# An antibody Fv against a Variovorax DUF1508 protein

An asparagine sits in a short loop between two strands of the target, a DUF1508 domain-containing protein from Variovorax. With an isoleucine on one side and two arginines on the other, it offers a polar side chain between a greasy spot and a positive patch.

Target sequence: MPKSKTDPTPRSAMRFVVFMDINRRWYWELRSEDDQVVAKCQMGFADKAQALESINRVRTSAPKSLIFDPIGTLVDRT

Starting antibody Fv: VH: DVQLKQSGSSLVQPSQSLSVTCTVSGFSLSSNQVHWVRQSPGKGLEWLGVIWEDEETEYNAAFISRLSITKDNSKSQVFFKMNSLQARDTAIYYCARNTGGDDDTVGMDYWGQGTSVTVSS VL: DIQVTQTPSSLSASLGGKVTITCKTSQDVSNRVAWYQHKPGKGPRLLIHYASELAPGIPSRFSGSGSGRDYSFSISNLEPEDIATYYCLQRHRTITFGGGTKLEIK

Folding the sequences together gives this model.
């Protein structure tokens, strides 16, 4: 029987995943609830701290970002 | 042009050692990794180990007690040595390049021609 | 150690047809999955990396997909040159090959 006061499971929202691969470089991916990769870092990082710093830059800047076409014209997002 | 050229085929007696030299051209060993893989009739492809740009190595756990990979950057050569060969080690042995650059996911893209090794029974 | 289970071990298909091969990993490998073609007398040829990205010079009739622990590889419009053994591998923290799939064209 499920417990009535069970703490909620971790959020099922999008999540960043940080990891190191066989190249001994660090990467991040932004994943959706259904585990699809929505975005990733362009290049690997020398250490975990640099990958985490990159994630923090995206997290703090992306919500305020505007969308432009290649000519530099603002795209209407309404 | 990227090339990896391997020393020729060997017939090896049981319990003896195998040595294969992989001579590379078109890229630097100081900025690229070299991996070793074998193809055996019963198991297909098996990863054996890697030597990284800085000469650190990692080996497949099944082979770590008998495997040694070294290199000489100035000669553009990677040296593979495996001890205590038995009949099950009969296989084609390959060296392969993996870039050590900023490309995050490209695998072993250029391969040597293979070295056929037969361990006599 | 990460185990890789590749299925099927062999396939038989017709020219112009489509085949699909699967790989399951024992843990999440963050799309660090590659697919190789191996023909007798030649070194393996990289087809797909990062689960779904075509290697340079590889035709688009080769495709890959998947995430987490479950990955798939397909060849459409089969040609005689596609007779080979195909391998997946994971390359997350170490490298593990799947058992291979021998493709024959009837």
């Amino acid at each position: 029987m499920p417990k009535s006061k069970t703490d909620p499971t971790p959020r099922s929202a999008m999540r960043f995943v940080v990891f190191m691969d066989i190249n001994r470089r660090w990467y991040w991916e932004l994943r959706s609830e259904d585990d699809q990769v929505v975005a990733k870092c362009q290049m690997g990082f020398a250490d975990k701290a640099q990958a985490l710093e990159s994630i923090n830059r995206v997290r703090t800047s992306a919500p305020k970002s505007l969308i432009f076409d290649p000519i530099g014209t603002l795209v209407d997002r309404t | 042009d990227v090339q990896l050229k391997q020393s020729g085929s060997s017939l090896v007696q049981p319990s003896q050692s195998l040595s294969v030299t992989c001579t590379v051209s078109g890229f630097s060993l100081s900025s690229n990794q070299v991996h070793w893989v074998r193809q055996s009739p019963g198991k297909g492809l098996e990863w054996l180990g890697v030597i990284w740009e800085d000469e650190e190595t990692e080996y497949n756990a099944a082979f770590i007690s008998r495997l040694s990979i070294t290199k000489d950057n100035s000669k553009s050569q990677v040296f593979f040595k495996m001890n205590s060969l038995q009949a099950r080690d009969t296989a084609i042995y390959y060296c392969a390049r993996n870039t050590g650059g900023d490309d995050d996911t490209v695998g072993m893209d250029y391969w040597g021609q293979g070295t056929s090794v037969t361990v006599s029974s | 150690d990460i185990q890789v289970t590749q299925t099927p071990s062999s396939l038989s298909a017709s020219l112009g047809g489509k085949v699909t091969i699967t790989c399951k990993t024992s843990q999440d490998v963050s799309n660090r999955v590659a697919w190789y073609q191996h023909k007798p007398g030649k070194g393996p040829r990289l087809l797909i990396h990062y689960a779904s990205e075509l290697a340079p010079g590889i035709p688009s009739r080769f495709s890959g997909s998947g995430s987490g622990r479950d990955y798939s590889f397909s060849i459409s419009n089969l040609e005689p040159e596609d007779i080979a053994t195909y391998y997946c591998l994971q390359r997350h923290r170490t490298i593990t090959f799947g058992g291979g799939t021998k493709l024959e064209i009837k």

The structures and binding effects described here, however plausible, were computed and not measured. HC and LC denote the binder's heavy and light chains, each numbered sequentially rather than by an antibody scheme. The starting design served as the first running best.

## CDR-H2 and target Arg24

Predicted affinity for the target improved after the replacement of HC Trp52 with Tyr. The starting design had no reliable docked arrangement, whereas Tyr52 hydrogen-bonded to the backbone of target Ile22 and lay against target Arg24. A ring tipped with a hydroxyl can do both jobs at once, which probably suited this spot. The variant became the running best.

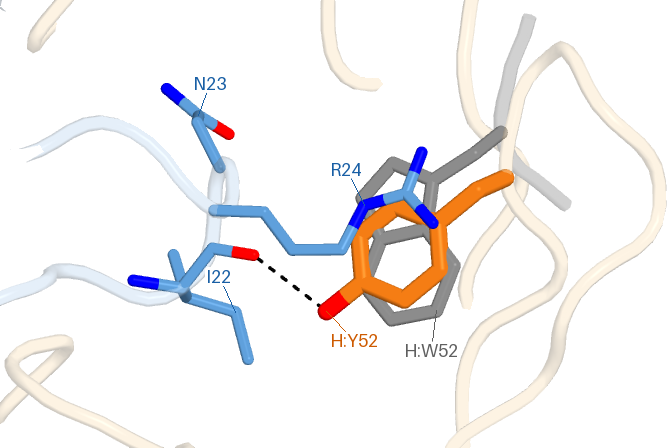
HC Trp52 to Tyr beside target Ile22, Asn23 and Arg24, with the old side chain gray, the new one orange and target residues blue. In every panel, a dashed line is a polar contact in that particular model; the text goes by what most predictions agree on, which may be fewer bonds.

HC Tyr52 to Ser made the Fv bind far worse in the prediction. The model could no longer place the binder with confidence. Serine keeps a hydroxyl, but presumably lacked the reach for the target Ile22 backbone and the surface to cover Arg24. Tyr52 stayed.

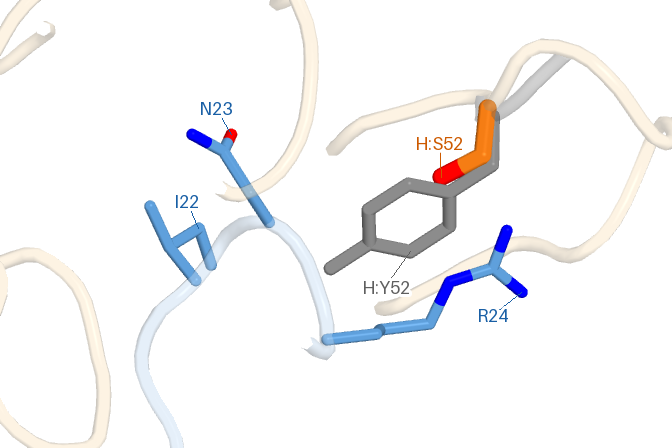
HC Tyr52 to Ser, laid onto the earlier design's pose, with target Ile22, Asn23 and Arg24.

Predicted affinity for the HC Asp54 to Glu variant went down sharply. Asp54 had formed a salt bridge with target Arg24, and with Glu no dependable pose emerged. Since the charge was unchanged, the extra methylene may have put the carboxylate in the wrong place. Asp54 was kept.

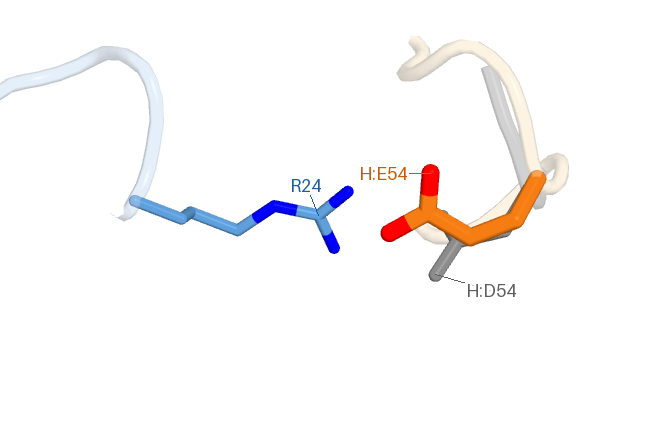
HC Asp54 to Glu, laid onto the earlier design's pose, with target Arg24.

## The HC loops along target Asn23 to Arg25

Computed affinity was reduced after HC Asn98 to Arg, in CDR-H3. Asn98 had hydrogen-bonded to target Asn23, while the variant's docking was uncertain. Two amides can trade hydrogen bonds at close range, and a long, charged arginine was probably a poor substitute. The replacement was dropped.

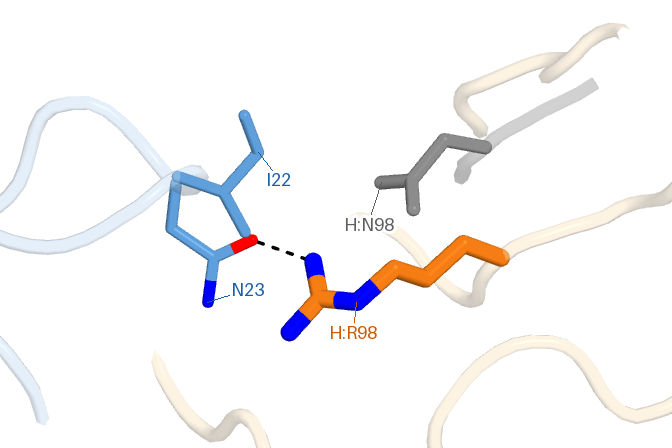
HC Asn98 to Arg, with target Ile22 and Asn23.

With HC Asp102 to Glu, the Fv was expected to bind about as well as the running best. Asp102 had paired with target Arg25 and rested on Met43, whereas Glu only grazed Met43. That salt bridge therefore seemed less important than the one made by HC Asp54. With nothing gained, Asp102 remained.

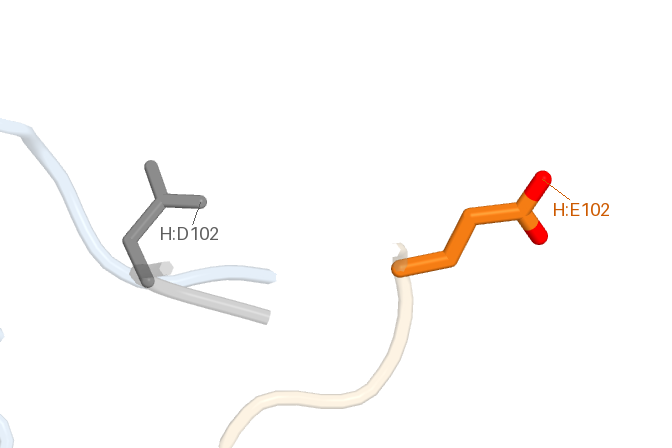
HC Asp102 to Glu, with the old binder laid onto the new pose and no target residue near enough to draw.

For the HC Asp54 to Gly variant, modelled affinity fell steeply. Glycine removed the carboxylate that had met target Arg24, and no convincing complex formed. Together with the Glu result, this suggested that both charge and length mattered. The running best was unchanged.

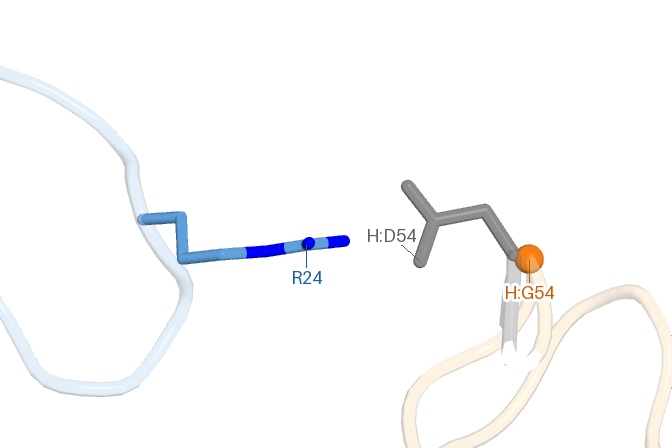
HC Asp54 to Gly, laid onto the earlier design's pose, with target Arg24.

Predicted affinity dropped after HC Asp102 to Trp. The contacts with target Arg25 and Met43 gave way to an unresolved binding mode. Glu had lost the salt bridge at no evident cost, so the bulky indole, or the loss of negative charge altogether, was the likelier problem. Trp was not retained.

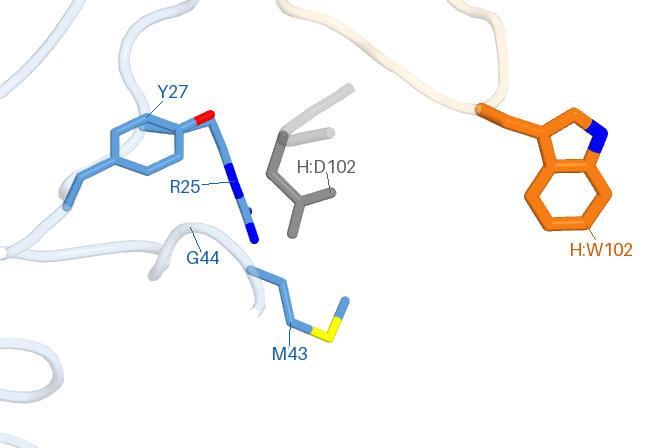
HC Asp102 to Trp, laid onto the earlier design's pose, with target Arg25, Tyr27, Met43 and Gly44.

HC Asp104 to His made the Fv a far better binder by prediction. Asp104 had hydrogen-bonded through its backbone to target Asn23, yet His104 made no lasting target contact. Instead, neighbouring HC Asp103 gained packing and a backbone hydrogen bond with target Tyr27, and LC Asp28 gained a backbone hydrogen bond to target Arg31. LC Arg91 came off target Ile22.

The benefit appeared indirect: removing one of three consecutive aspartates may have eased repulsion within CDR-H3 and let the binder settle differently. This variant became the running best.

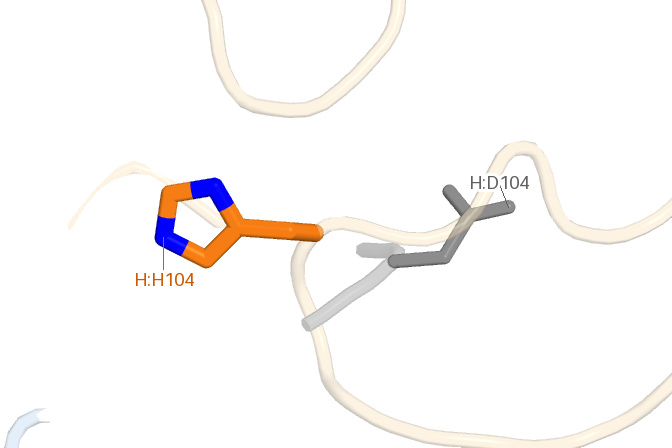
HC Asp104 to His, with no target residue near enough to draw.

## CDR-L3 and target Phe19

Expected affinity for the LC Arg93 to Lys variant went up. Both residues lay against target Phe19 and shared a backbone-to-backbone hydrogen bond with target Ile22. Both also have a long hydrocarbon stem suited to an aromatic face, and the unchanged contacts did not explain the gain. Lys93 was carried forward in the new running best.

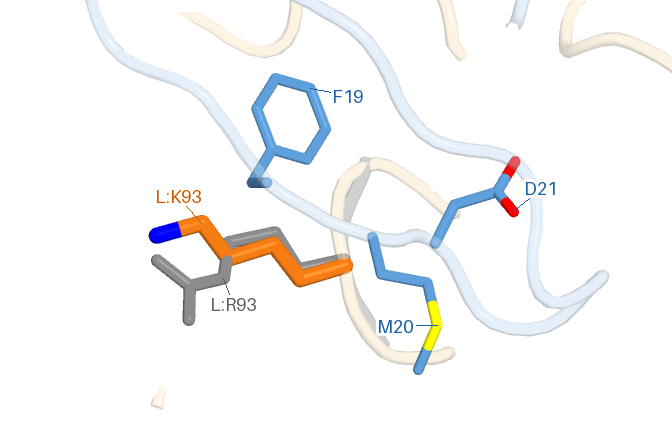
LC Arg93 to Lys, with target Phe19, Met20 and Asp21.

## The surroundings of target Asn23

Modelled affinity was greatly reduced after HC Thr99 to Ile. Thr99 had no steady contact with the target, and Ile merely brushed target Asn23. However, that asparagine lost its hydrogen bond from HC Gln33 and took one from LC Arg91. LC Arg32 also moved away from the like charge of target Lys40, which evidently did not compensate. The larger, nonpolar side chain may have disturbed the loop's shape, so Thr99 was kept.

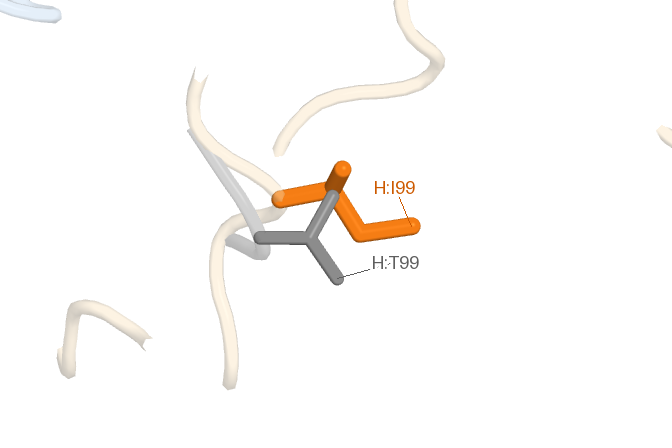
HC Thr99 to Ile, with no target residue near enough to draw.

HC Gly100 to Glu was predicted to make the Fv bind worse. Glycine had lightly touched target Asn23, while Glu found no stable partner. Again Asn23 exchanged HC Gln33 for LC Arg91. Glycine's small size and backbone freedom probably helped CDR-H3 fit around the asparagine, and it stayed.

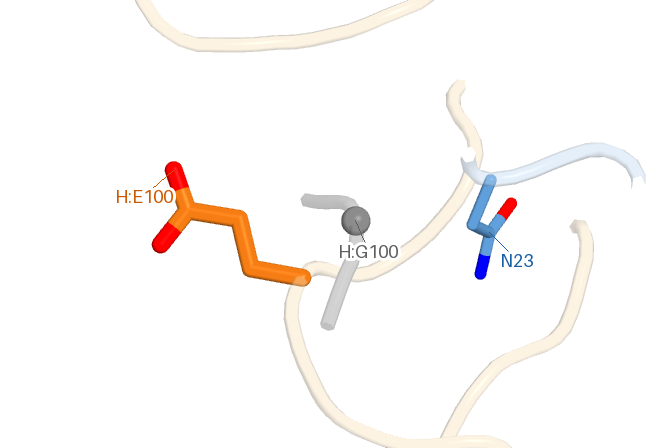
HC Gly100 to Glu, with target Asn23.

Computed affinity for the HC Asn98 to Met variant went down a long way. The hydrogen bond to target Asn23 became only glancing contact with Ile22 and Asn23. Backbone hydrogen bonds from HC Gly101 to Asn23 and from LC Lys93 to Ile22 also vanished, and HC Asp103 came close to the like-charged target Asp21.

In return, HC Thr99 gained a backbone hydrogen bond to Asn23, HC Val106 packed on it, and LC Arg32 left the vicinity of target Lys40, but these were not enough. As with Arg, a longer side chain seemed unable to stand in for the compact amide. Asn98 remained.

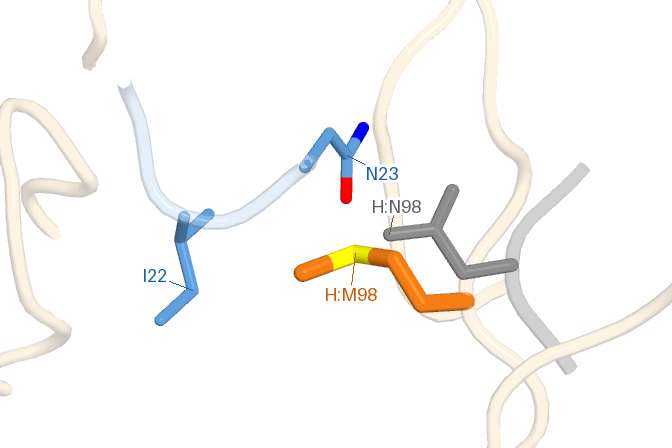
HC Asn98 to Met, with target Ile22 and Asn23.

Predicted affinity declined after HC Gln33 to Asn, in CDR-H1. Gln33 had hydrogen-bonded to target Asn23, and the same amide, one methylene shorter, apparently could not reach. This supported the idea that losing that bond had contributed to the results at HC positions 99 and 100. Gln33 was retained.

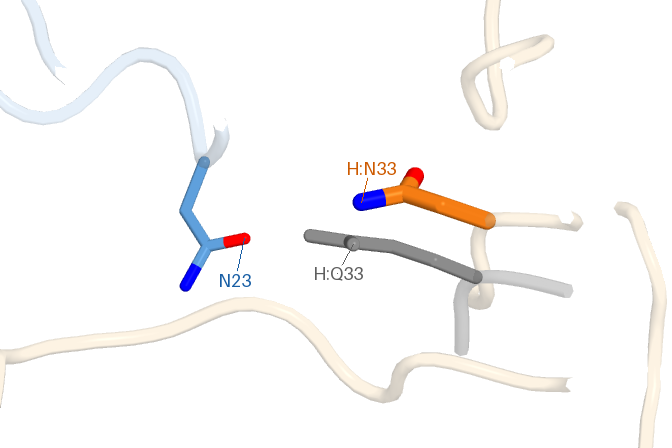
HC Gln33 to Asn, with target Asn23.

## The flanks of the site

In the model, HC Tyr52 to Arg made the Fv bind worse. Arginine kept the hydrogen bond to the target Ile22 backbone and still lay against Arg24, but no longer packed on Ile22 as Tyr did in the running best. It also put a positive charge beside Arg24, which lost its salt bridge with HC Glu53. Repulsion and poorer packing plausibly explained the decline, and Tyr52 stayed.

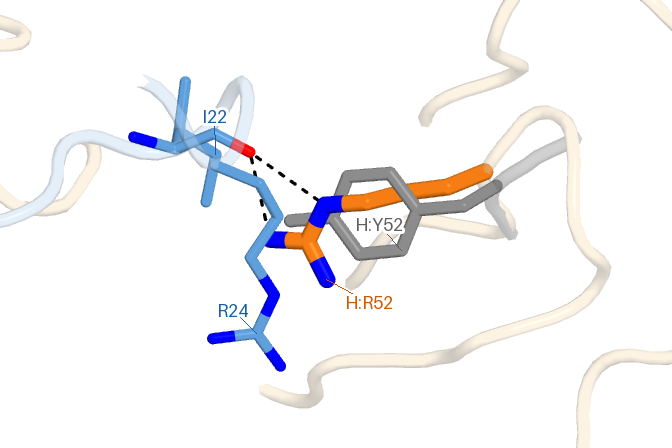
HC Tyr52 to Arg, with target Ile22 and Arg24.

Expected affinity for the LC Asp28 to Phe variant, in CDR-L1, went down. Asp28 had packed on target Gln36 and Val37, bonded to the Val37 backbone, and used its own backbone to bond to Arg31. Phe lay against target Arg31, Asp35 and Val37 but made neither hydrogen bond.

Elsewhere, LC Ser30 traded a hydrogen bond to target Lys40 for one to Glu29 and packing on Phe19, and HC Asp102 gained a hydrogen bond to target Tyr27. LC Arg32 lost its salt bridge with Glu29, and HC Tyr52 came off Ile22. Packing apparently could not replace the polar anchoring, so Asp28 was kept.

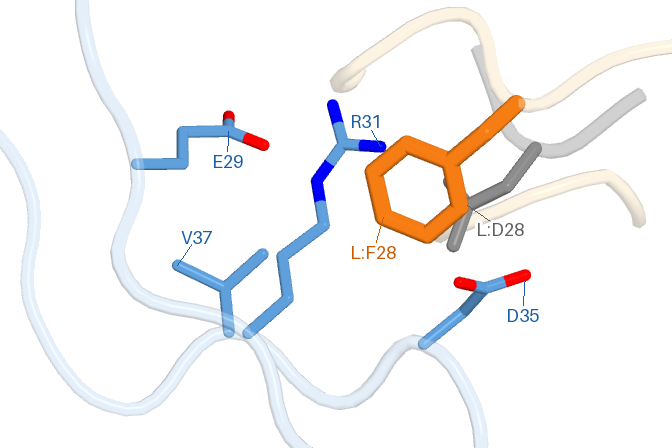
LC Asp28 to Phe, with the old binder laid onto the new pose, beside target Glu29, Arg31, Asp35 and Val37.

Predicted affinity was much reduced after HC Asp54 to Met. An uncharged side chain could not form the salt bridge with target Arg24, and the binder had no well-defined placement. As with Glu and Gly, the result pointed to a need for a short carboxylate. The running best stood.

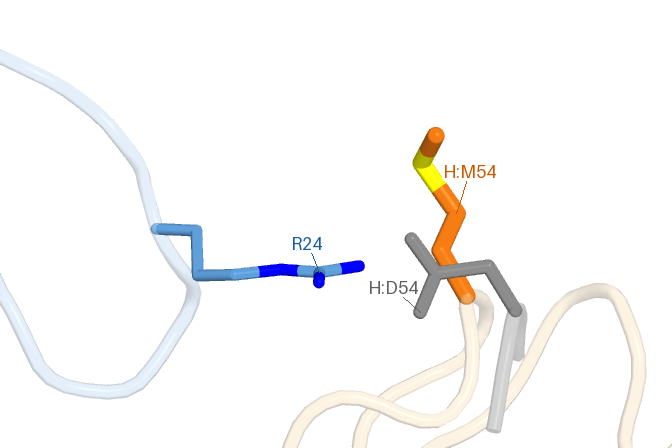
HC Asp54 to Met, laid onto the earlier design's pose, with target Arg24.

## The whole interface

The best design overall combined HC Trp52 to Tyr, HC Asp104 to His and LC Arg93 to Lys. It was predicted to bind far better than the start, with a moderately confident interface.

Final sequence: VH: DVQLKQSGSSLVQPSQSLSVTCTVSGFSLSSNQVHWVRQSPGKGLEWLGVIYEDEETEYNAAFISRLSITKDNSKSQVFFKMNSLQARDTAIYYCARNTGGDDHTVGMDYWGQGTSVTVSS VL: DIQVTQTPSSLSASLGGKVTITCKTSQDVSNRVAWYQHKPGKGPRLLIHYASELAPGIPSRFSGSGSGRDYSFSISNLEPEDIATYYCLQRHKTITFGGGTKLEIK

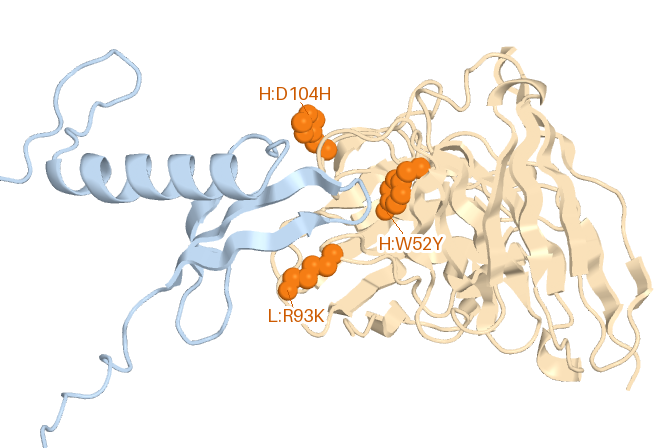
The final complex, with the target pale blue, the binder pale orange and side chains that differ from the start as orange spheres.

The predictions favored a binder built around target Ile22, Asn23 and Arg24. Asn23 wanted amides of matching length, HC Gln33 and Asn98, along with the backbone of Gly101. Arg24 wanted negative partners, HC Glu53 and specifically aspartate at 54. Ile22 took a hydrogen bond from the neutral aromatic HC Tyr52 and nonpolar cover from HC Trp47 and LC Ile95.

Further out, the predictions favored Lys over Arg at LC 93 against target Phe19, and a small hydrogen-bonding residue at LC 28 beside target Val37. HC 102 accepted either acid, while HC 104 did better as His despite making no steady contact. They argued against positive charge beside target Arg24, a tiny side chain at HC 52, large aromatics at HC 102 or LC 28, and bulkier residues at HC 98 to 100.